# A helical minibinder against an Anthoathecata metalloendopeptidase

The surface that the binder covered on its target, a metalloendopeptidase from Anthoathecata, was built mainly from the two ends of the chain. One part was the hydrophobic N-terminal helix. Beside it lay a C-terminal patch of aromatic side chains bordered by charged ones. All structures and binding outcomes described here came from computation, and none was measured.

Target sequence: MRKLVLLLTIVASAITWKKEMENPNMYQGDIQLTPDEEERLKNKMSPFGSIKDKRWTNKIVPYMIDNTIDAGTRQAINDAIADYHTYTCLRFVPRKSEPNYIRFTKGAGCTSPVGMSGGVNVVSLGENCGDKGTALHEIGHSIGLYHEQSRPDRGKYIKIHYNNIDPKYGTAFAFDIANDIDSLGTEYDYRSAMHYSSEAFAKPGLQTITTVDPKNMKYIENFNQIIGFSVIDVQQIRKMYNCPGGPLPNNCIDKEKTQDCEYWKKTGLCNTNKPFMYFRCRKTCDVC

Starting binder sequence: SNDDKIEIVSNLKKIIYGPEEEAEKYYRKALAVLAANLDDPILRPVYEELKKLDREFLAEKAQ

Modelled complex:
């Protein structure tokens, strides 16, 4: 029994925030900039500009999944699309000949452009990117969502610890503020599918993001924690695309049997096994 | 992958904290996922240690 608990601890501690979303050559880790956006950034402007409408035309998102995507990742994409269909008015349709579409591919890391790019949006879901939450996050970029921690008002809610950033990342690239973000009146969302973890871009064992109110830290310590939409994510997308109202997501659930989650909580695992418990036993551990 | 690690953790928890009569089922499930991850420098030693526990584990659970 004690050896099994040690093995459990070793494996659970190896569940980490996805470094595949922290690409040094990508804007803020996972955003592909267009040449026009790169030019704006070189001129010390916001890369996204306020004058372009990057929304998908008529709320229709044509897509294809190329043959580099394995069966498990294909299922994750389909599950993410199902959530977009359930909670938003966006409709993802198999591409025929549309000039603007998403192509899902197994590239290097987890990456996406932001908004309808004017041609093909290449969404890369490479190794360790093939889960539903990561697919949902990268699709979120393609439909026009930015990182929550790059909001202009973020300083009221989080603190960035620049000395804790691994030197291989540029501080402007990692934690730039997207001044053209319009969050459409939504509150700052620690639970957003678009919020990076407290360890994003960090030197080993350090945190780059902490919350101003410590009570909110538990919402960003989710080490593999892109579960799905928050309520506020859905509200933001519905405002962006002028959707009617609809159902609201509830990701405050246990993904293991509740009896198991409660038993594990009684043995202290909400504190000693956070990477697993914050993902699979969220409701029981009170982290949502 | 993190998904495989999550599955290994789930199976190990079900061995440790679950009914004795299901322990071999989840031991074999955990071992199968570990066997598919022998190129991972963290998971390979876990696989080898879990295999060493096979005789001791089965003897302890079978009593």

The binder had 63 residues and three helices. Helix 1 lay against both parts of the surface, while helix 3 ran along the target's N-terminal helix. Each mutant was made from the best design so far, called the reference, and compared with it.

## Along the target's N-terminal helix

The first mutant was Leu12→Ile + Ile16→Val, both in helix 1. Binder Leu12 had rested against target Leu7 and Leu8, and binder Ile16 against target Leu4, Val5 and Leu8. Swapped into the reference, these changes were predicted to impair binding, and they were dropped. The mutant could not be placed reliably on the target. Shifting one branch and shortening another side chain may have loosened the fit against this leucine-rich helix.

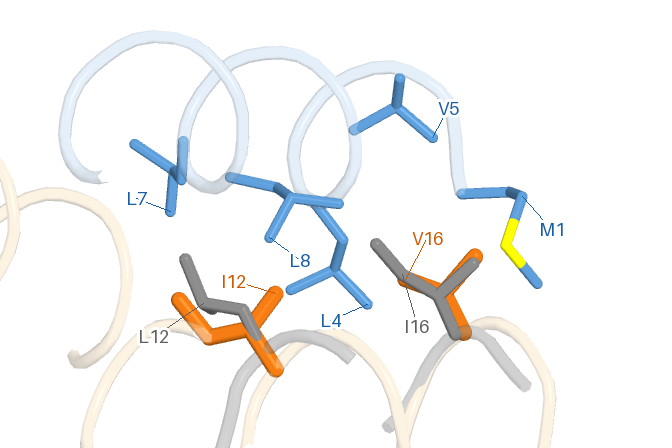
Leu12→Ile + Ile16→Val beside target Leu4, Val5, Leu7 and Leu8, with old side chains gray, new ones orange and target residues blue. Only one of the repeated predictions is pictured each time, with dashes for its possible hydrogen bonds; the discussion ignores those that don't recur across predictions.

In Lys5→Phe + Glu60→Asp, binder Lys5 had lain across target Val11, Ala14 and Ile15 and hydrogen-bonded to the backbone of Ala14. Glu60, in helix 3, had no lasting target contact. Upon these changes, the complex was predicted to form less readily, so the reference stood. No dependable binding geometry emerged. A phenylalanine side chain cannot donate lysine's hydrogen bond, which may have contributed.

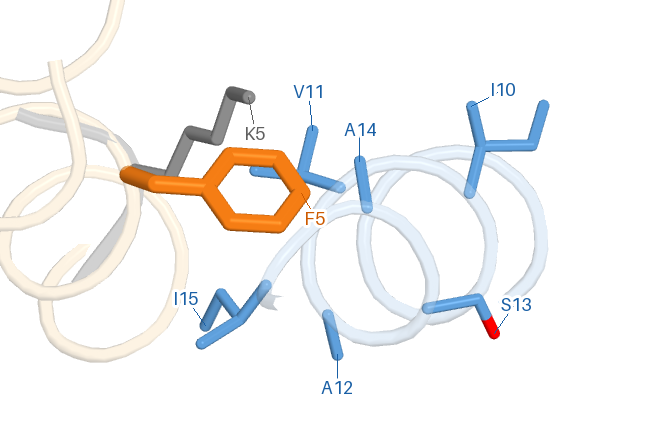
Lys5→Phe, laid onto the reference pose, near target Val11, Ala14 and Ile15.

## The aromatic patch and its acidic edge

Tyr17→Met + Leu53→Gln involved both parts of the surface. Binder Tyr17 had touched target Tyr263, Trp264 and Leu269, while Leu53, in helix 3, had met target Lys3 and Leu4. This variant lost predicted affinity and was set aside. Its position on the target was uncertain. Removing a ring from among aromatic neighbours, or putting a polar amide into a nonpolar contact, could each have been costly.

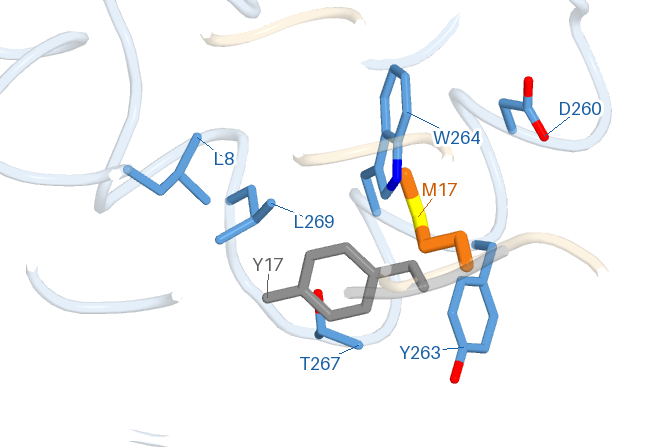
Tyr17→Met, superimposed on the reference pose, with target Tyr263, Trp264 and Leu269.

The next mutant was Lys14→Ala + Phe57→Tyr. Binder Lys14 had formed a salt bridge with target Glu256, whereas Phe57, in helix 3, had no regular partner on the target. With these changes, the binder was expected to bind less tightly, and neither was kept. Its contacts could not be assigned, but alanine cannot make a salt bridge, so the missing charge pair was a plausible cause.

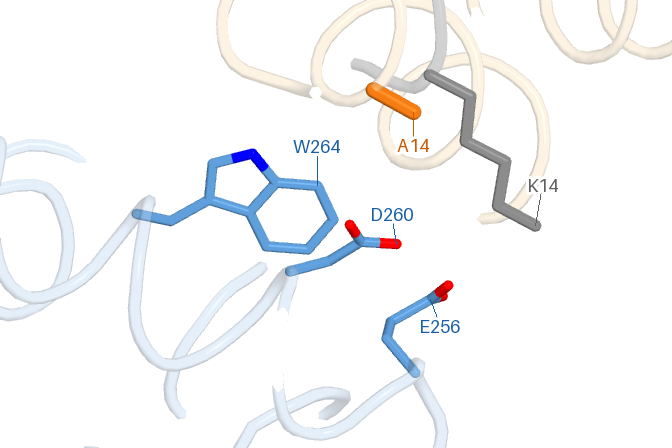
Lys14→Ala beside target Glu256, Asp260 and Trp264.

Ile6→Ser + Lys14→Ala paired the same replacement of that bridging lysine with another change in helix 1. Binder Ile6 had sat between target Ile15 on one side and Phe276, Phe279 and Arg280 on the other. The prediction was that this binder might well bind less avidly, and the starting design remained the reference. No trustworthy pose was found. A small, polar serine would probably fill the junction between the two target segments poorly, although its effect was not separated from that of the alanine.

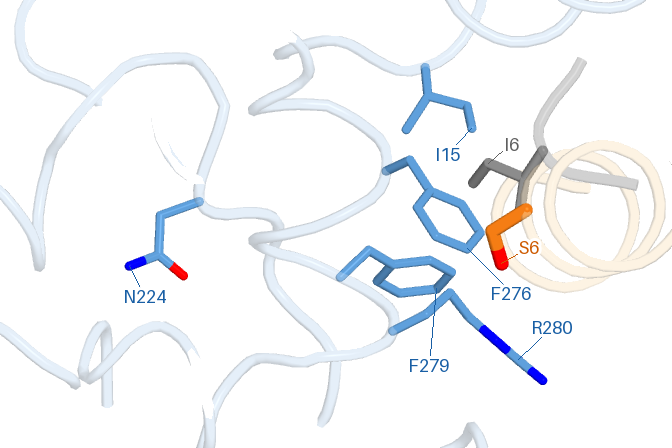
Ile6→Ser among target Ile15, Phe276, Phe279 and Arg280.

In Lys13→Leu + Lys25→Ile, binder Lys13 had reached between target Leu8, Trp264 and Phe276 and hydrogen-bonded to target Asn273. Lys25, in helix 2, had made no consistent target contact. Predicted binding was greatly enhanced by the pair, and this mutant became the reference. Leu13 gave up the hydrogen bond, kept the nonpolar neighbours and added target Leu269. Ile25 stayed off the interface, and binder Lys52 came near the like-charged target Lys3. The likeliest explanation was that leucine filled a hydrophobic pocket without the cost of drawing a charged group out of water, though Ile25 may also have contributed.

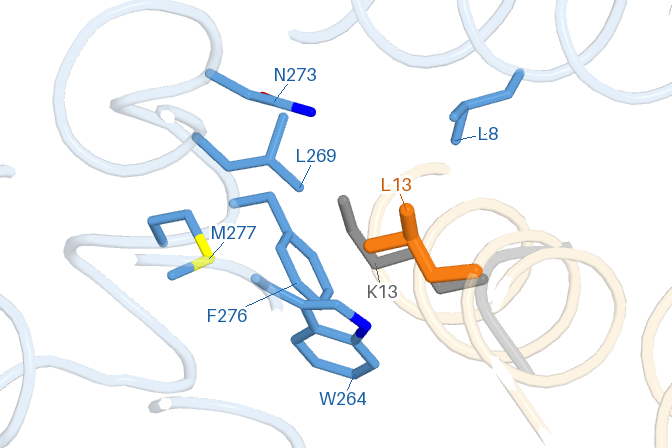
Lys13→Leu with target Leu8, Trp264, Leu269, Asn273 and Phe276.

Lys14→His + Ile15→Val altered the next two residues of helix 1. Binder Lys14 now leaned on target Trp264 as well as pairing with Glu256, and binder Ile15 only grazed target Met1 and Leu4. Introduced into the reference, the changes left predicted binding about the same and were not adopted. His14 stayed against Trp264 and hydrogen-bonded to target Asp260, perhaps making up for the salt bridge. Val15 brushed target Leu4, while binder Leu12 lost touch with target Leu7.

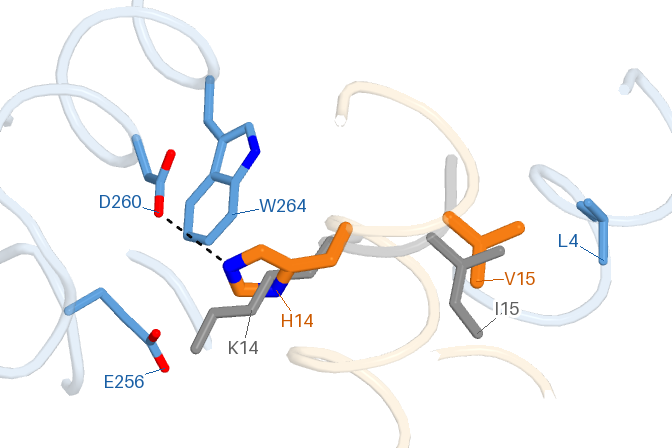
Lys14→His + Ile15→Val near target Leu4, Glu256, Asp260 and Trp264.

## Where helices 1 and 3 meet the target

Leu13→Met + Ile16→Leu + Leu43→Lys + Glu49→Lys spanned both contacting helices. Binder Leu13 had occupied the pocket, and Ile16 had covered target Met1, Leu4, Val5 and Leu8. In helix 3, Leu43 had touched target Val11, and Glu49 target Leu7. Upon these changes, the modelled complex formed far less readily, and all four were discarded. With no reliable pose, the cause remained open. Lysine beside a hydrophobic helix and reshaped side chains in helix 1 were both candidates.

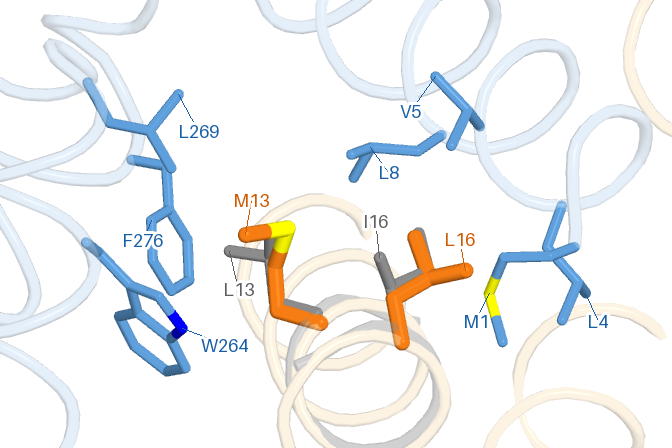
Leu13→Met + Ile16→Leu, laid onto the reference pose, with target Leu4, Val5, Leu8, Trp264 and Phe276.

In Ser10→Leu + Ile42→Met, binder Ser10 had hydrogen-bonded to target Glu256 and touched Phe276, while Ile42, in helix 3, had rested on target Ala14. The variant roughly kept its predicted affinity, and the reference was retained. Leu10 lay against both of serine's partners without the hydrogen bond, and Met42 still met Ala14. Binder Lys14 came away from target Trp264. Added nonpolar surface may have balanced these losses.

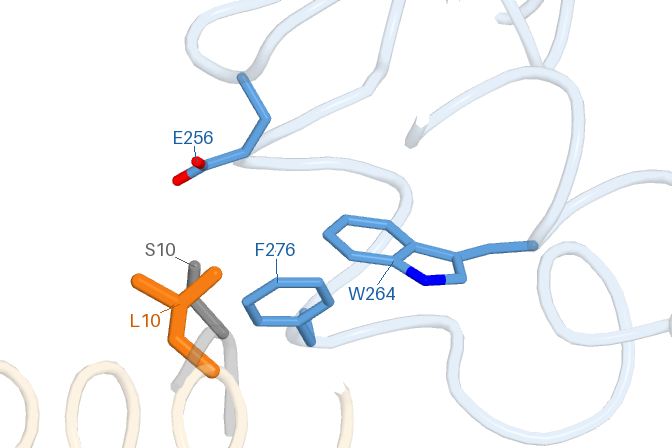
Ser10→Leu beside target Glu256, Trp264 and Phe276.

Leu13→Trp + Leu43→Tyr put aromatic rings in place of the binder leucines that had touched the pocket and target Val11, respectively. With this pair, the binder was expected to bind far less tightly, and both leucines were kept. The mutant had no well-defined placement. One or both rings were probably too large for the space that leucine had occupied.

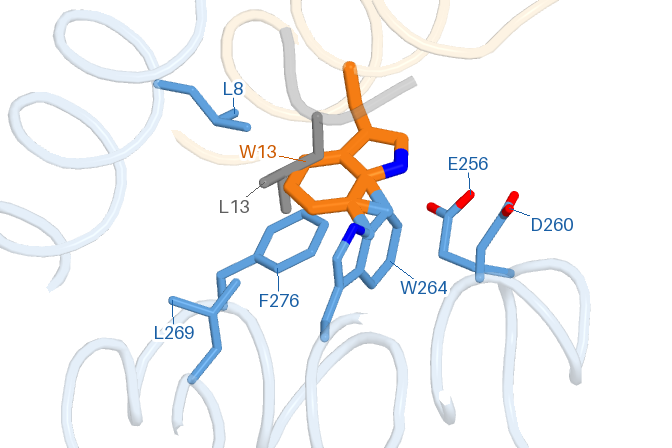
Leu13→Trp with target Leu8, Trp264, Leu269 and Phe276.

Leu13→Phe + Leu43→Phe replaced the same two leucines, at the pocket and at target Val11, with plain phenyl rings. By prediction, this binder was likely to bind far less avidly, and it was not carried forward. Phe13 met all of leucine's partners and target Asn273 besides, but Phe43 no longer held Val11. Binder Ile6, Tyr17 and Val46 lost their respective contacts with target Phe276, Thr267 and Ile10. This suggested that extra bulk at one or both sites disturbed the surrounding fit.

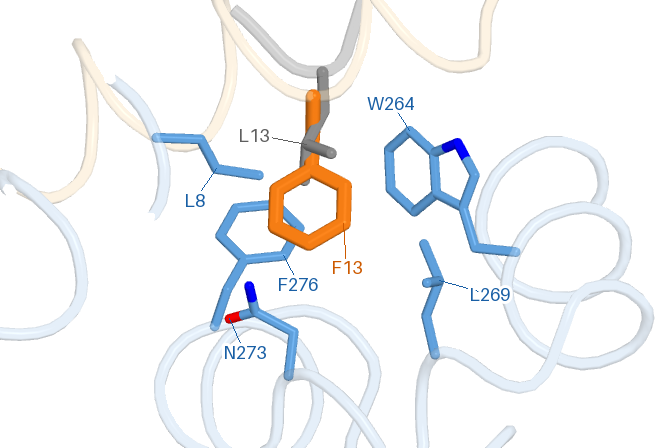
Leu13→Phe with target Leu8, Trp264, Leu269, Asn273 and Phe276.

## The rim near target Leu4

Asn11→His + Tyr27→Phe changed binder residues in helices 1 and 2, neither of which had touched the target consistently. Computed binding was enhanced by these changes, and both entered the reference. His11 still had no steady partner, but Phe27 settled against target Leu4, and binder Asn2 gained contact with target Ile15. Losing the hydroxyl may have suited the ring to its nonpolar neighbour, although neither change was tested alone.

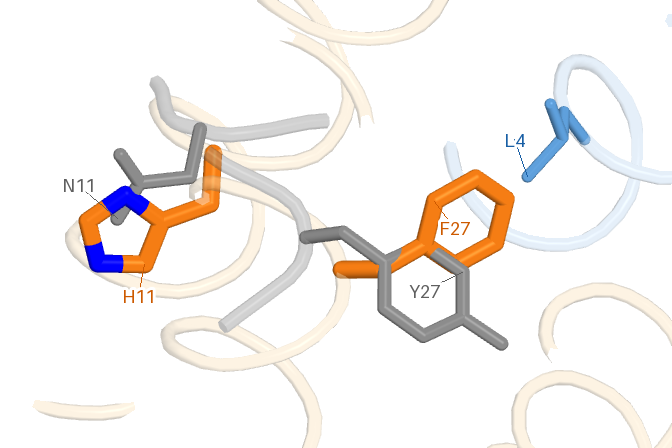
Asn11→His + Tyr27→Phe, shown with target Leu4.

In Glu20→Lys + Phe27→Tyr + Ala36→Lys + Asp54→Phe, the first three changes lay in helix 2 and the other in helix 3. Only Phe27 had held a steady contact, with target Leu4. Swapped into the reference, the set boosted predicted binding, and this mutant took its place. The restored Tyr27 merely skimmed Leu4, and the other three residues remained off the interface. Farther away, binder Asn2 gained backbone-mediated hydrogen bonds with target Asn128 and Asn224, and binder Asp3 hydrogen-bonded to target Gln225. Contacts at the changed sites did not explain the gain, which may have come through the binder's fold or overall charge.

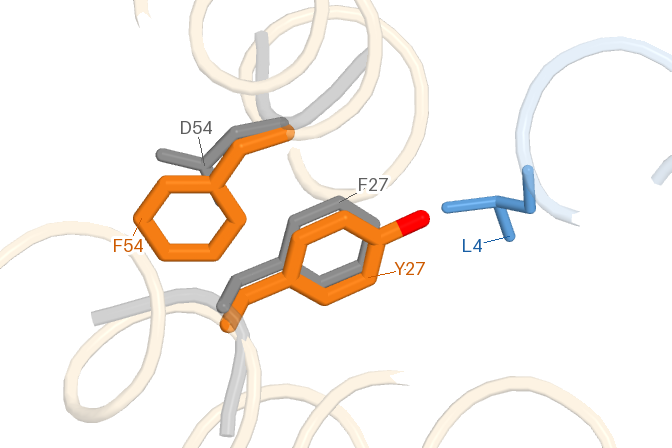
Phe27→Tyr + Asp54→Phe, shown with target Leu4.

## The binding face of helix 1

In Leu13→Ile + Lys14→Glu, binder Leu13 had sat among target Leu8, Trp264, Leu269 and Phe276, while Lys14 had engaged target Glu256 and Trp264. Upon these changes, the complex was predicted to form far less readily, and the reference stood. Ile13 kept the same neighbours, but Glu14 lost lysine's contacts and lay near the negatively charged target Asp260. Binder Asn2, Asp3 and Ser10 lost hydrogen bonds to target Asn224, Gln225 and Glu256, respectively. Repulsion at the acidic edge was the simplest reading, though isoleucine's shape could also have mattered.

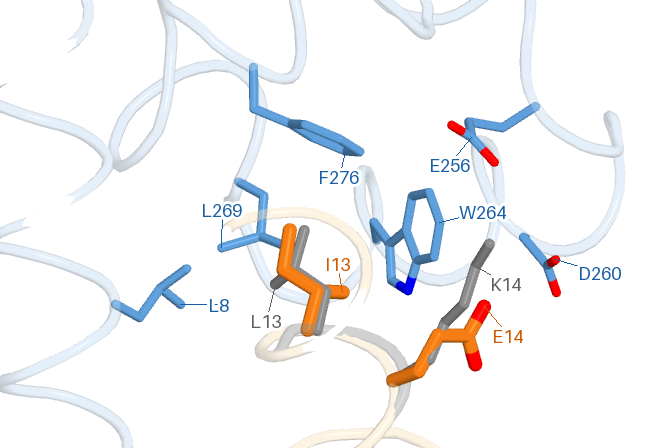
Leu13→Ile + Lys14→Glu near target Leu8, Glu256, Asp260, Trp264 and Phe276.

Asn2→Gln + Lys14→Arg lengthened two side chains. Binder Asn2 had touched target Ile15 and hydrogen-bonded with Thr16, Asn128 and Asn224, and binder Lys14 had met target Glu256 and Trp264. The variant lost computed affinity and was dropped. Arg14 kept lysine's contacts and added a salt bridge to target Asp260, whereas Gln2 retained only Ile15 and Thr16. The longer amide may have fitted the local hydrogen bonds poorly, but a cost from arginine could not be excluded.

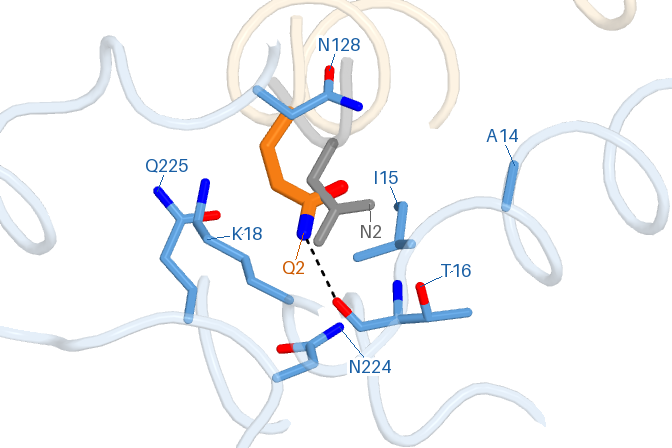
Asn2→Gln among target Ile15, Thr16, Asn128 and Asn224.

In Lys5→Met + Ile16→Trp, binder Lys5 had spanned target Val11, Ala14 and Ile15, with a hydrogen bond to the Ala14 backbone. Binder Ile16 had covered target Met1, Leu4, Val5 and Leu8. With these changes, the binder was expected to bind less tightly, so neither was kept. Met5 preserved the packing without the hydrogen bond, and Trp16 no longer reached Leu8. Either loss might have outweighed a new hydrogen bond between binder Tyr17 and target Thr267.

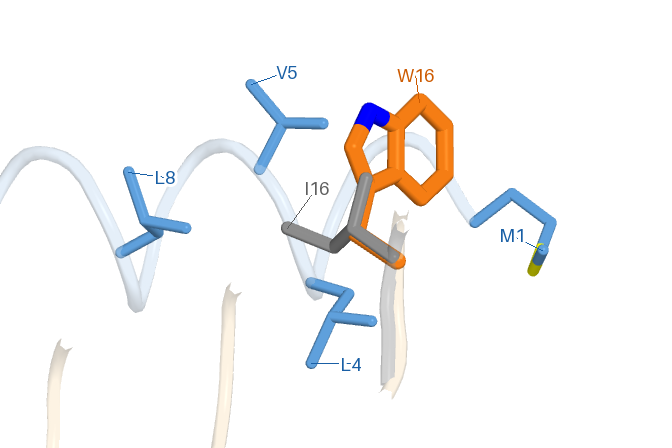
Ile16→Trp beside target Met1, Leu4, Val5 and Leu8.

Leu13→Lys + Lys36→Ala restored two starting residues. Binder Leu13 had filled the pocket, and Lys36 had made no lasting target contact. The prediction indicated that this binder might well bind far less avidly, and the reference was unchanged. Lys13 touched target Leu8, Trp264 and Phe276 but not Leu269, and binder Asn2 lost its bonds to target Asn128 and Asn224. Because Ile25 was still present, the result supported the inference that leucine at position 13 had driven the earlier large gain.

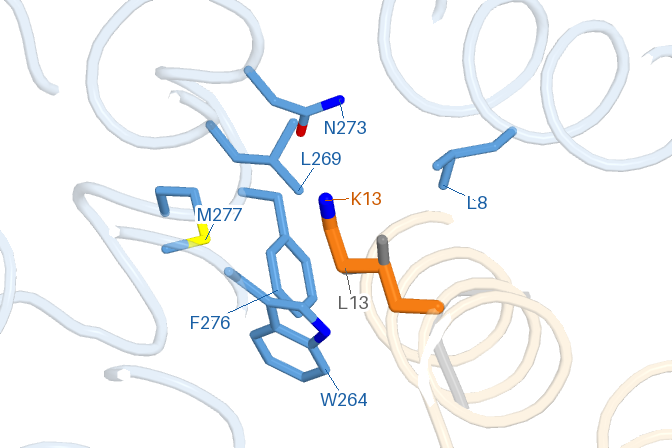
Leu13→Lys with target Leu8, Trp264, Leu269, Asn273 and Phe276.

## The interface as a whole

The best design carried Asn11→His + Lys13→Leu + Glu20→Lys + Lys25→Ile + Ala36→Lys + Asp54→Phe, with position 27 back at tyrosine. It was predicted to bind far better than the starting design, and its interface was modelled with confidence.

Final binder sequence: SNDDKIEIVSHLLKIIYGPKEEAEIYYRKALAVLAKNLDDPILRPVYEELKKLFREFLAEKAQ

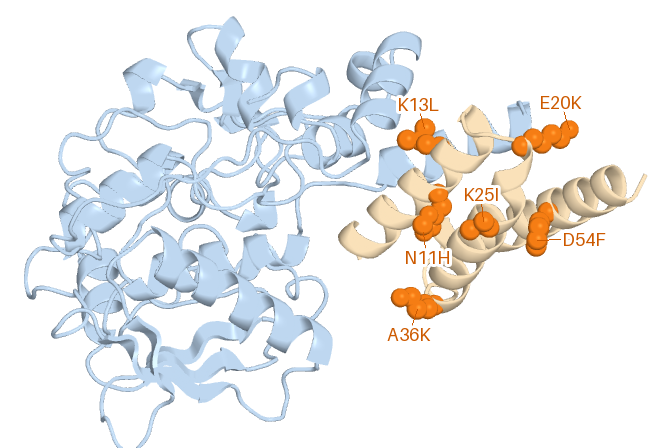
The whole final complex, with the target pale blue, the binder pale orange and side chains that differ from the start as orange spheres.

Above all, the predictions favored leucine at binder position 13, in the pocket formed by target Leu8, Trp264, Leu269 and Phe276. Every mutant that replaced it, whether with lysine, methionine, isoleucine or an aromatic residue, fared far worse, although each carried other changes too. Around it they favored aliphatic side chains along the target's N-terminal helix, at binder Ile6, Leu12, Ile16, Leu43 and Leu53, and the ring of Tyr17 on the aromatic patch. Binder Ile8, Val9, Val46 and Leu50 completed this face but were never varied.

Among polar contacts, the predictions favored binder Asn2 and Lys5, which hydrogen-bonded to the target backbone, and a partner for the acidic edge at position 14, where lysine served and histidine appeared tolerable. Positions 10, 15 and 42 accepted nonpolar replacements, and some gains came with changes outside the direct interface. The features to avoid, as inferred from these combined changes, were a charge at 13, aromatic bulk at 13, 16 or 43, alanine or an acid at 14, and polar residues in place of the hydrophobic contacts.